User: The target is activity-regulated cytoskeleton associated protein 1, or possibly one domain of it.

Target sequence: SGSGKPAYQIYMEFFQNKQDDHDPIDTFVIQKRALLAQLPSGRHDEETELDLLFGLLNIKYRKHISRHSVHTFKDLLEQGRIIEHNNQED

Starting antibody Fv: VH: QVQLQQSAAELARPGASVKMSCKASGYTFTSAYMHWIKQRPGQGLEWIGYINPKTGIIEYNQKFRDKTTLTADKSSSTAYMQLSSLTSEDSAVYYCARELNERSPLDYWGQGTLVTVSA VL: QAVVTQESALTTSPGETVTLTCRSSTGAVGALYTANWVQEKPDHLFTGLIGGTINRIPGVPARFSGSLIGDKAALTITGAQTEDEAIYFCALTDQLTTVFGGGTKLTVL

What is the site like?

Expert: It is mostly helical, mixing hydrophobic residues such as I30, F73 and L77 with charged ones such as R33, E46, K74, D75 and E78. Numbering is sequential along each chain, including the antibody's. Antibody residues are marked VH or VL, and unmarked ones belong to the target. All structures and binding outcomes here are computed, not measured.

User: The first trial is VL L96->I, in CDR-L3, where leucine rests against K74, L77 and R81. Does it strengthen or weaken the complex?

Expert: It is predicted to weaken it greatly. No reliable pose emerges. Isoleucine branches closer to the backbone, which may fit poorly here.

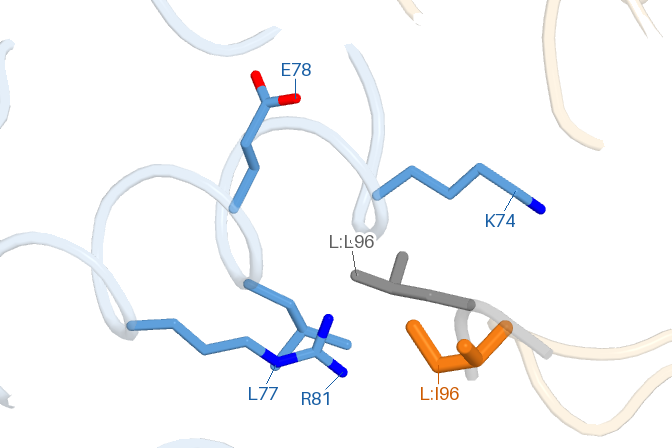
VL L96->I near K74, L77, E78 and R81, with the old side chain gray, the new one orange and target residues blue. Dashes in these pictures mark polar contacts in a single prediction; the description keeps to bonds found in a majority of the models.

User: VH Y50, in CDR-H2, lies against K74 and hydrogen-bonds to E78. Does Y50->D strengthen binding?

Expert: No, predicted binding gets much weaker, with no dependable pose. Aspartate removes the ring and may repel E78.

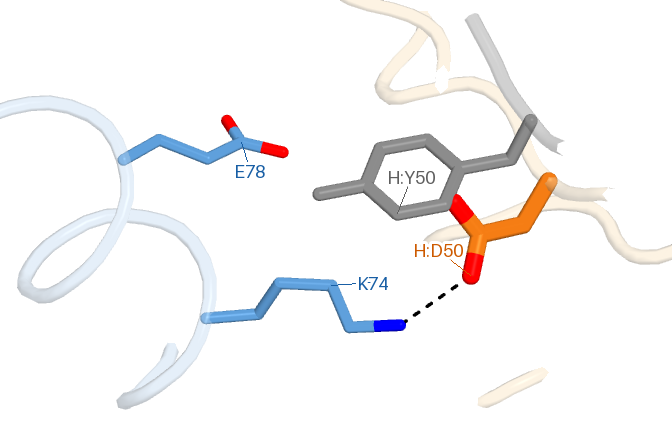
VH Y50->D beside K74 and E78.

User: VH I57, also in CDR-H2, touches E78 and I82. I'm worried I57->L might wreck binding. Should I be?

Expert: Yes, binding is predicted to worsen sharply. The variant has no trustworthy placement, so contacts cannot explain why this small change of shape matters.

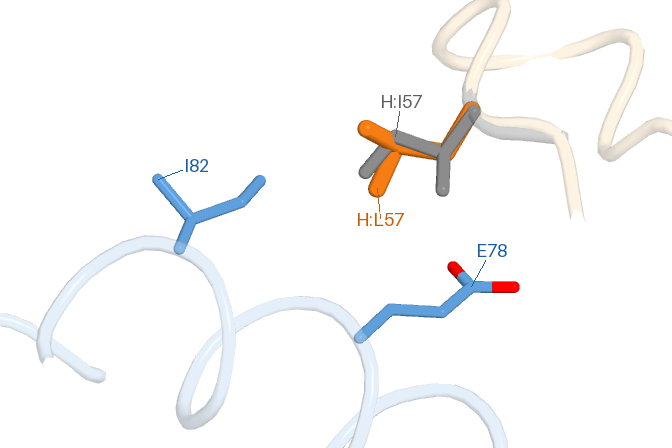
VH I57->L overlaid on the parent's pose, with E78 and I82.

User: Back to VH Y50 and its contacts with K74 and E78. Is binding diminished in the Y50->T variant?

Expert: Yes, it is predicted to be diminished. Threonine makes no lasting contact, and although new hydrogen bonds form nearby, the VH K54 salt bridge to D75 is among the losses. Both replacements at VH 50 are small, suggesting that tyrosine's reach matters.

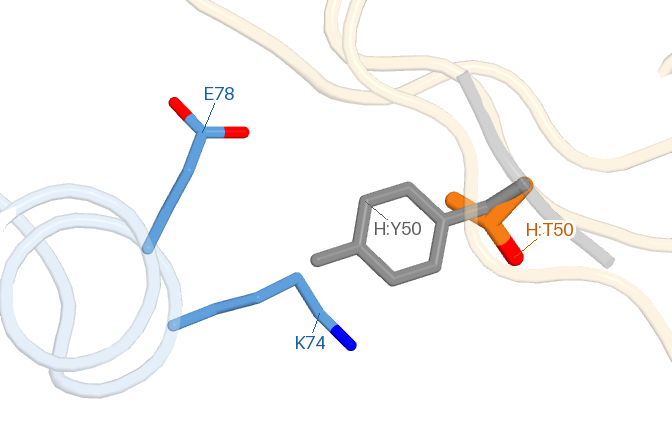
VH Y50->T with K74 and E78.

User: VL L32, in CDR-L1, only grazes I30. Judge L32->I: does binding drop?

Expert: No, it holds steady in the prediction. Isoleucine makes no consistent contact, but there is probably little to lose. The starting design remains the parent sequence.

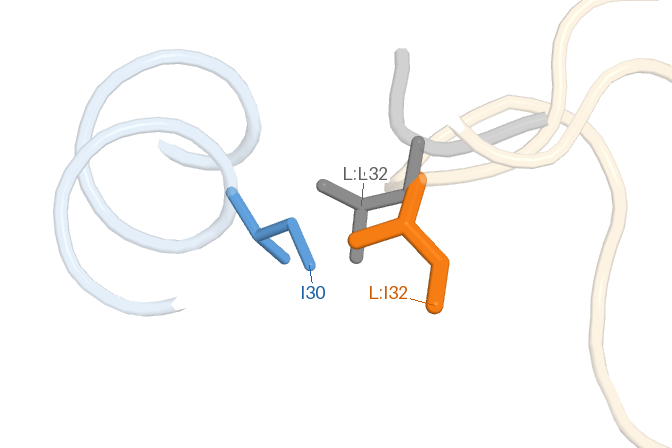
VL L32->I near I30.

User: VH N52, in CDR-H2, sits against E78 and hydrogen-bonds to it. Does N52->R strengthen or weaken the complex?

Expert: It weakens the modelled complex severely, leaving no credible pose. Arginine's charge should suit E78, but it may be too long for asparagine's space.

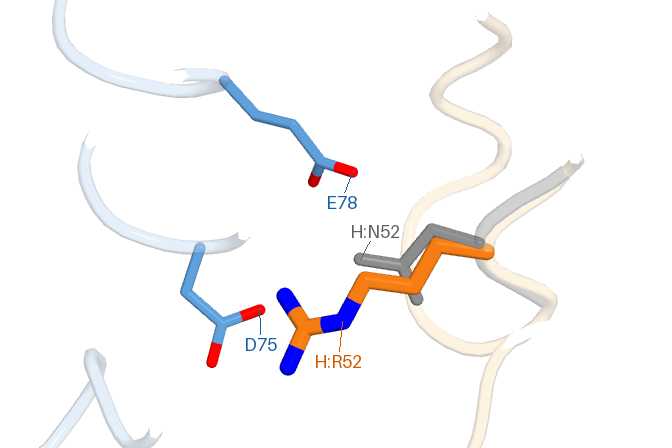
VH N52->R overlaid on the parent's pose, with D75 and E78.

User: VL Q95, in CDR-L3, hydrogen-bonds to D26 and touches I30 and L77. Does Q95->I strengthen binding?

Expert: Yes, it strengthens predicted binding, and this becomes the parent sequence. Isoleucine nestles among V29, I30, R33, F73, K74 and L77, with a backbone hydrogen bond to K74. This largely greasy pocket probably prefers a hydrocarbon to an amide. The pose also shifts: VH R103 pairs with E49, VH T55 bonds to E78 and VL T34 to R33, while VH Y50 loses its bond to E78.

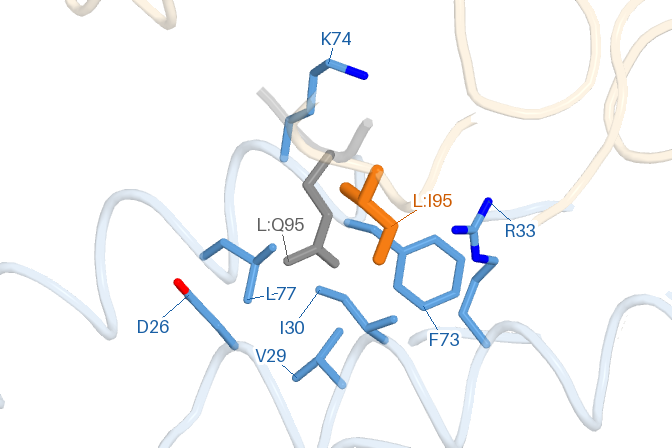
VL Q95->I among D26, V29, I30, R33, F73, K74 and L77.

User: VH E102, in CDR-H3, forms a salt bridge with R33, touches F73, and lies against the like-charged E46, bonding to it through the backbone. VL A31, in CDR-L1, brushes A34. Should I worry about VH E102->Y with VL A31->F?

Expert: No, the pair should enhance binding greatly, by prediction, and both are carried forward. Tyrosine lies against R33, A37, E46, E49 and F73 and hydrogen-bonds to E49, while phenylalanine only skims Q31 and A34. Broader packing and relief of repulsion from E46 plausibly outweigh the lost salt bridge, though this trial cannot separate the substitutions.

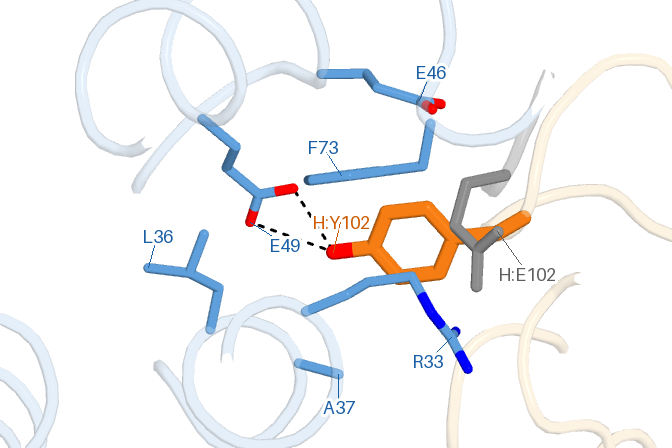
VH E102->Y with R33, A37, E46, E49 and F73.

User: VH Y33, in CDR-H1, hydrogen-bonds to T72 and D75 and leans on T72 and K74. VL L32 now rests on I30. Is binding diminished by VH Y33->L with VL L32->R?

Expert: Yes, heavily, in the prediction. Arginine still touches I30, but leucine keeps only K74, and the links from VH K54 to D75 and VH T55 to E78 disappear. The missing tyrosine hydroxyl is a likely cause, though arginine may contribute.

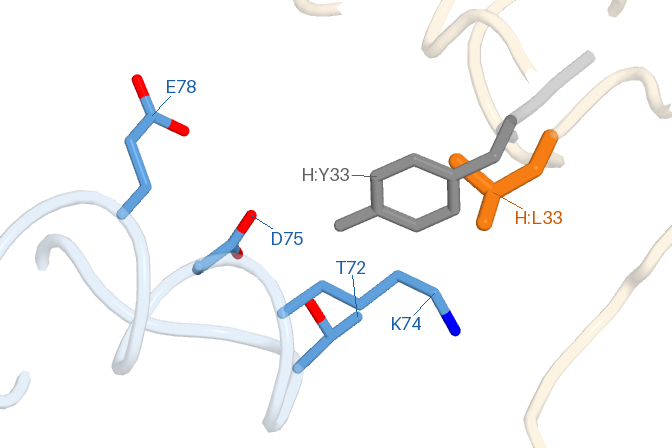
VH Y33->L with T72, K74, D75 and E78.

User: Judge VL L32->F with VL T93->S. The leucine contacts I30, and the threonine, in CDR-L3, bonds to R33 through its backbone. Does binding drop?

Expert: No, computed binding holds steady, and the parent sequence stays. Both contacts survive, though a few others go. A backbone bond need not depend on threonine's methyl group.

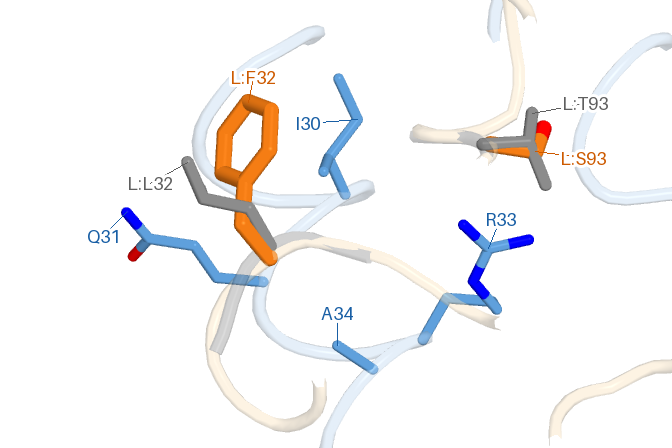
VL L32->F and VL T93->S near I30, Q31, R33 and A34.

User: VH Y33 holds T72, K74 and D75, and VL I54, in CDR-L2, touches P40 and S41. Does VH Y33->R with VL I54->T strengthen or weaken the complex?

Expert: The pair is predicted to weaken it drastically, with no convincing pose. Arginine might be repelled by K74, but either substitution could be responsible.

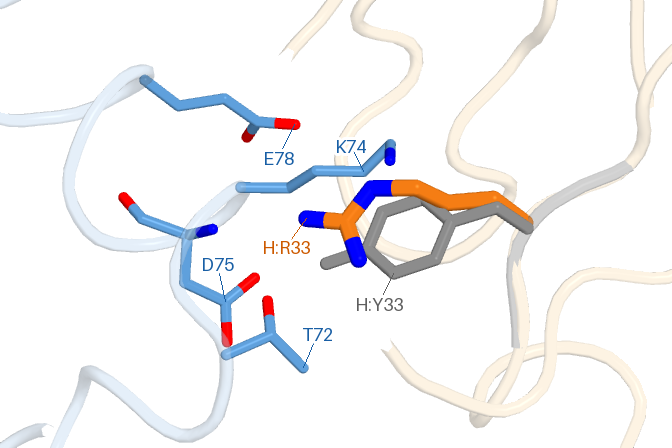
VH Y33->R overlaid on the parent's pose, with T72, K74, D75 and E78.

User: VL F31 makes only glancing contact with Q31 and A34. Does F31->G strengthen binding?

Expert: No, predicted binding stays about the same, and the parent keeps phenylalanine. Glycine just brushes A34. Since the ring is dispensable, the earlier paired gain probably comes from VH E102->Y.

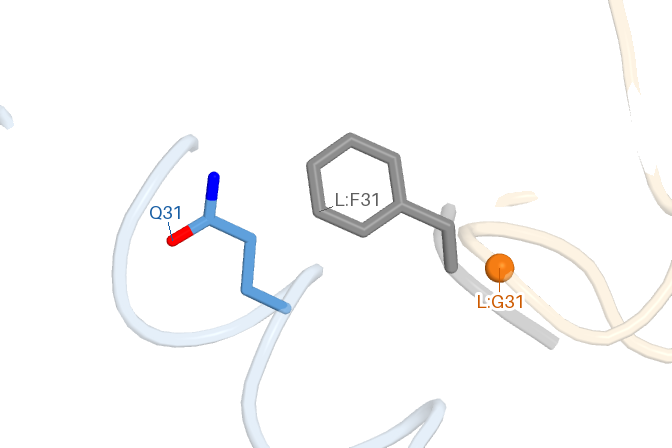
VL F31->G near Q31.

User: VH Y33->V alone replaces the ring that touches K74 and bonds to T72 and D75. Should I worry?

Expert: Yes, binding is expected to worsen. Valine touches K74 but cannot make either side-chain hydrogen bond. Every variant lacking this tyrosine fares worse, consistent with a need for its ring and hydroxyl.

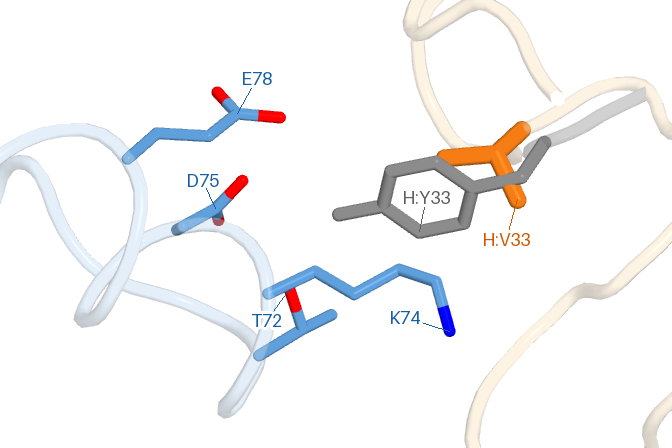
VH Y33->V with T72, K74, D75 and E78.

User: Is binding diminished when VL L32->V shortens the side chain against I30?

Expert: No, it is undiminished in the model, and the parent is unchanged. Valine still reaches I30, so this spot seems to accept hydrophobic side chains of several sizes.

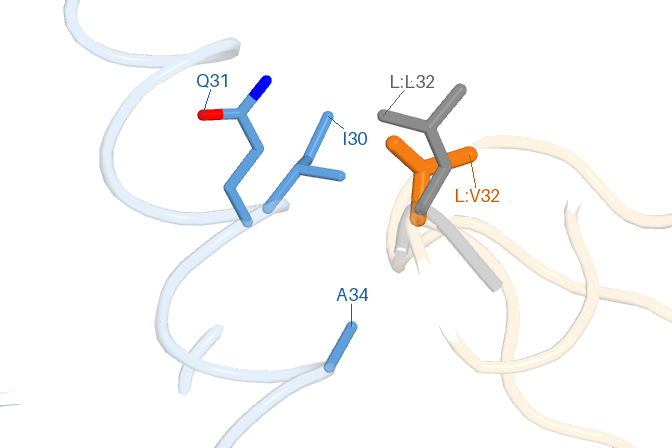
VL L32->V near I30, Q31 and A34.

User: Judge VL I54->N, replacing the isoleucine against P40 and S41. Does binding drop?

Expert: No, predicted binding climbs, giving a new parent sequence. Asparagine hydrogen-bonds to the backbone of L39 and stays against S41, bonding to it through its own backbone. VH Y102 also gains a backbone bond to E46. The target loop's exposed polar groups probably suit an amide better than a hydrocarbon.

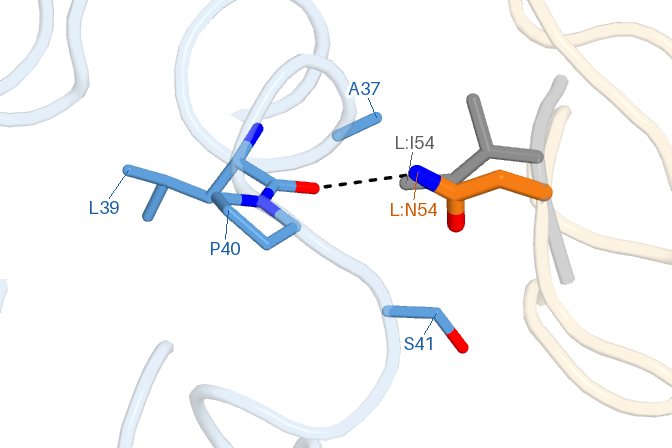
VL I54->N with A37, L39, P40 and S41.

User: VL Y33, in CDR-L1, scarcely reaches R33 and A34. Does Y33->F strengthen or weaken the complex?

Expert: It does neither, as modelled, so tyrosine stays. Phenylalanine makes the same faint contacts, suggesting that this hydroxyl contributes little.

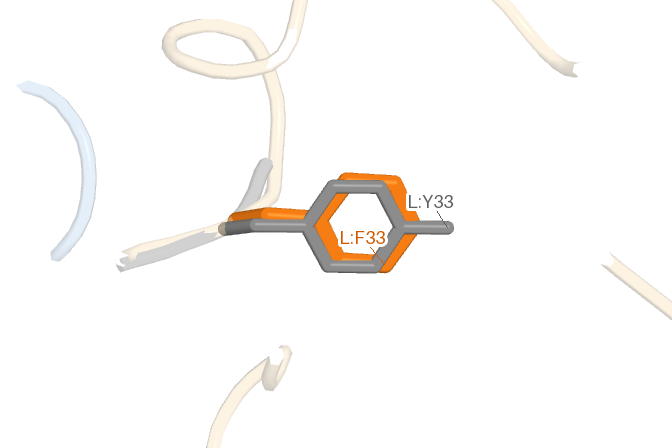
VL Y33->F, with no target residue close enough to be drawn.

User: VH K54, in CDR-H2, forms a salt bridge with D75. VH Y102 covers R33, A37, E46, E49 and F73. Does K54->R with Y102->V strengthen binding?

Expert: No, predicted binding gets far weaker. Arginine keeps the salt bridge, but valine loses A37 and E49, and VL contacts with I30 and R33 fall away. That points to the missing ring, without clearing arginine.

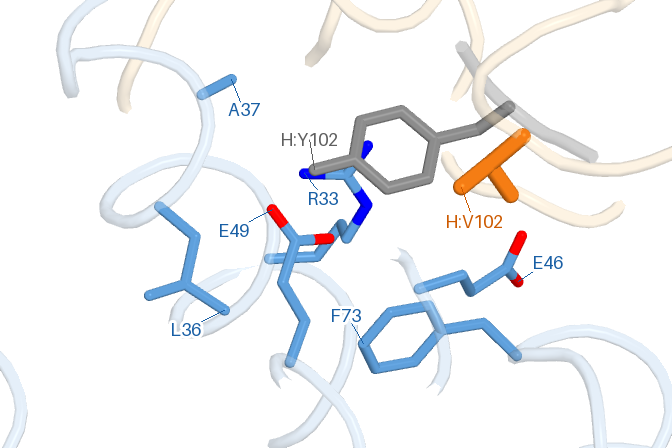
VH Y102->V with R33, A37, E46, E49 and F73.

User: VH Y102->T alone replaces that same broad contact and its hydrogen bond to E49. Should I worry?

Expert: Yes, binding is predicted to worsen greatly. Threonine hydrogen-bonds to E46 and touches R33, but misses A37, E49 and F73. Like valine, it is probably too short to span this surface.

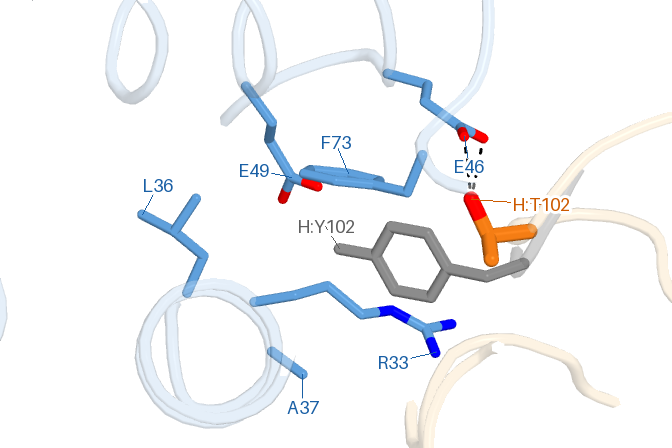
VH Y102->T with R33, A37, E46, E49 and F73.

User: Which design is best overall?

Expert: The one carrying VH E102->Y with VL A31->F, I54->N and Q95->I. Its modelled interface is confident, and it is predicted to bind far better than the start.

Final sequence: VH: QVQLQQSAAELARPGASVKMSCKASGYTFTSAYMHWIKQRPGQGLEWIGYINPKTGIIEYNQKFRDKTTLTADKSSSTAYMQLSSLTSEDSAVYYCARELNYRSPLDYWGQGTLVTVSA VL: QAVVTQESALTTSPGETVTLTCRSSTGAVGFLYTANWVQEKPDHLFTGLIGGTNNRIPGVPARFSGSLIGDKAALTITGAQTEDEAIYFCALTDILTTVFGGGTKLTVL

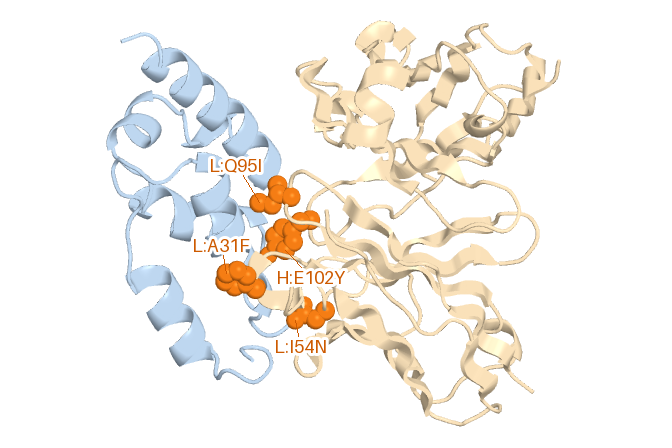
The final complex, with the target pale blue, the binder pale orange and side chains that differ from the start as orange spheres.

User: What does this target want from a binder?

Expert: The predictions favor a hydrophobic side chain at VL 95, where isoleucine fills the pocket of V29, I30, F73 and L77. They favor tyrosine at VH 102, spanning R33 to E49 and F73, and asparagine at VL 54 to bond with the loop at L39 and S41.

Around K74, D75 and E78, they favor keeping VH Y33, Y50, N52 and I57, along with VL L96 against L77 and R81. Salt bridges from VH K54, E59, E99 and R103 to D75, R81, K74 and E49 complete the modelled interface, though none is tested alone. VL 31, 32 and 33 tolerate the single substitutions tried.

The predictions argue against small residues in place of the three VH tyrosines, an acid at VH 50 or 102, and arginine at VH 52. Even swapping leucine and isoleucine is best avoided at VH 57 and VL 96.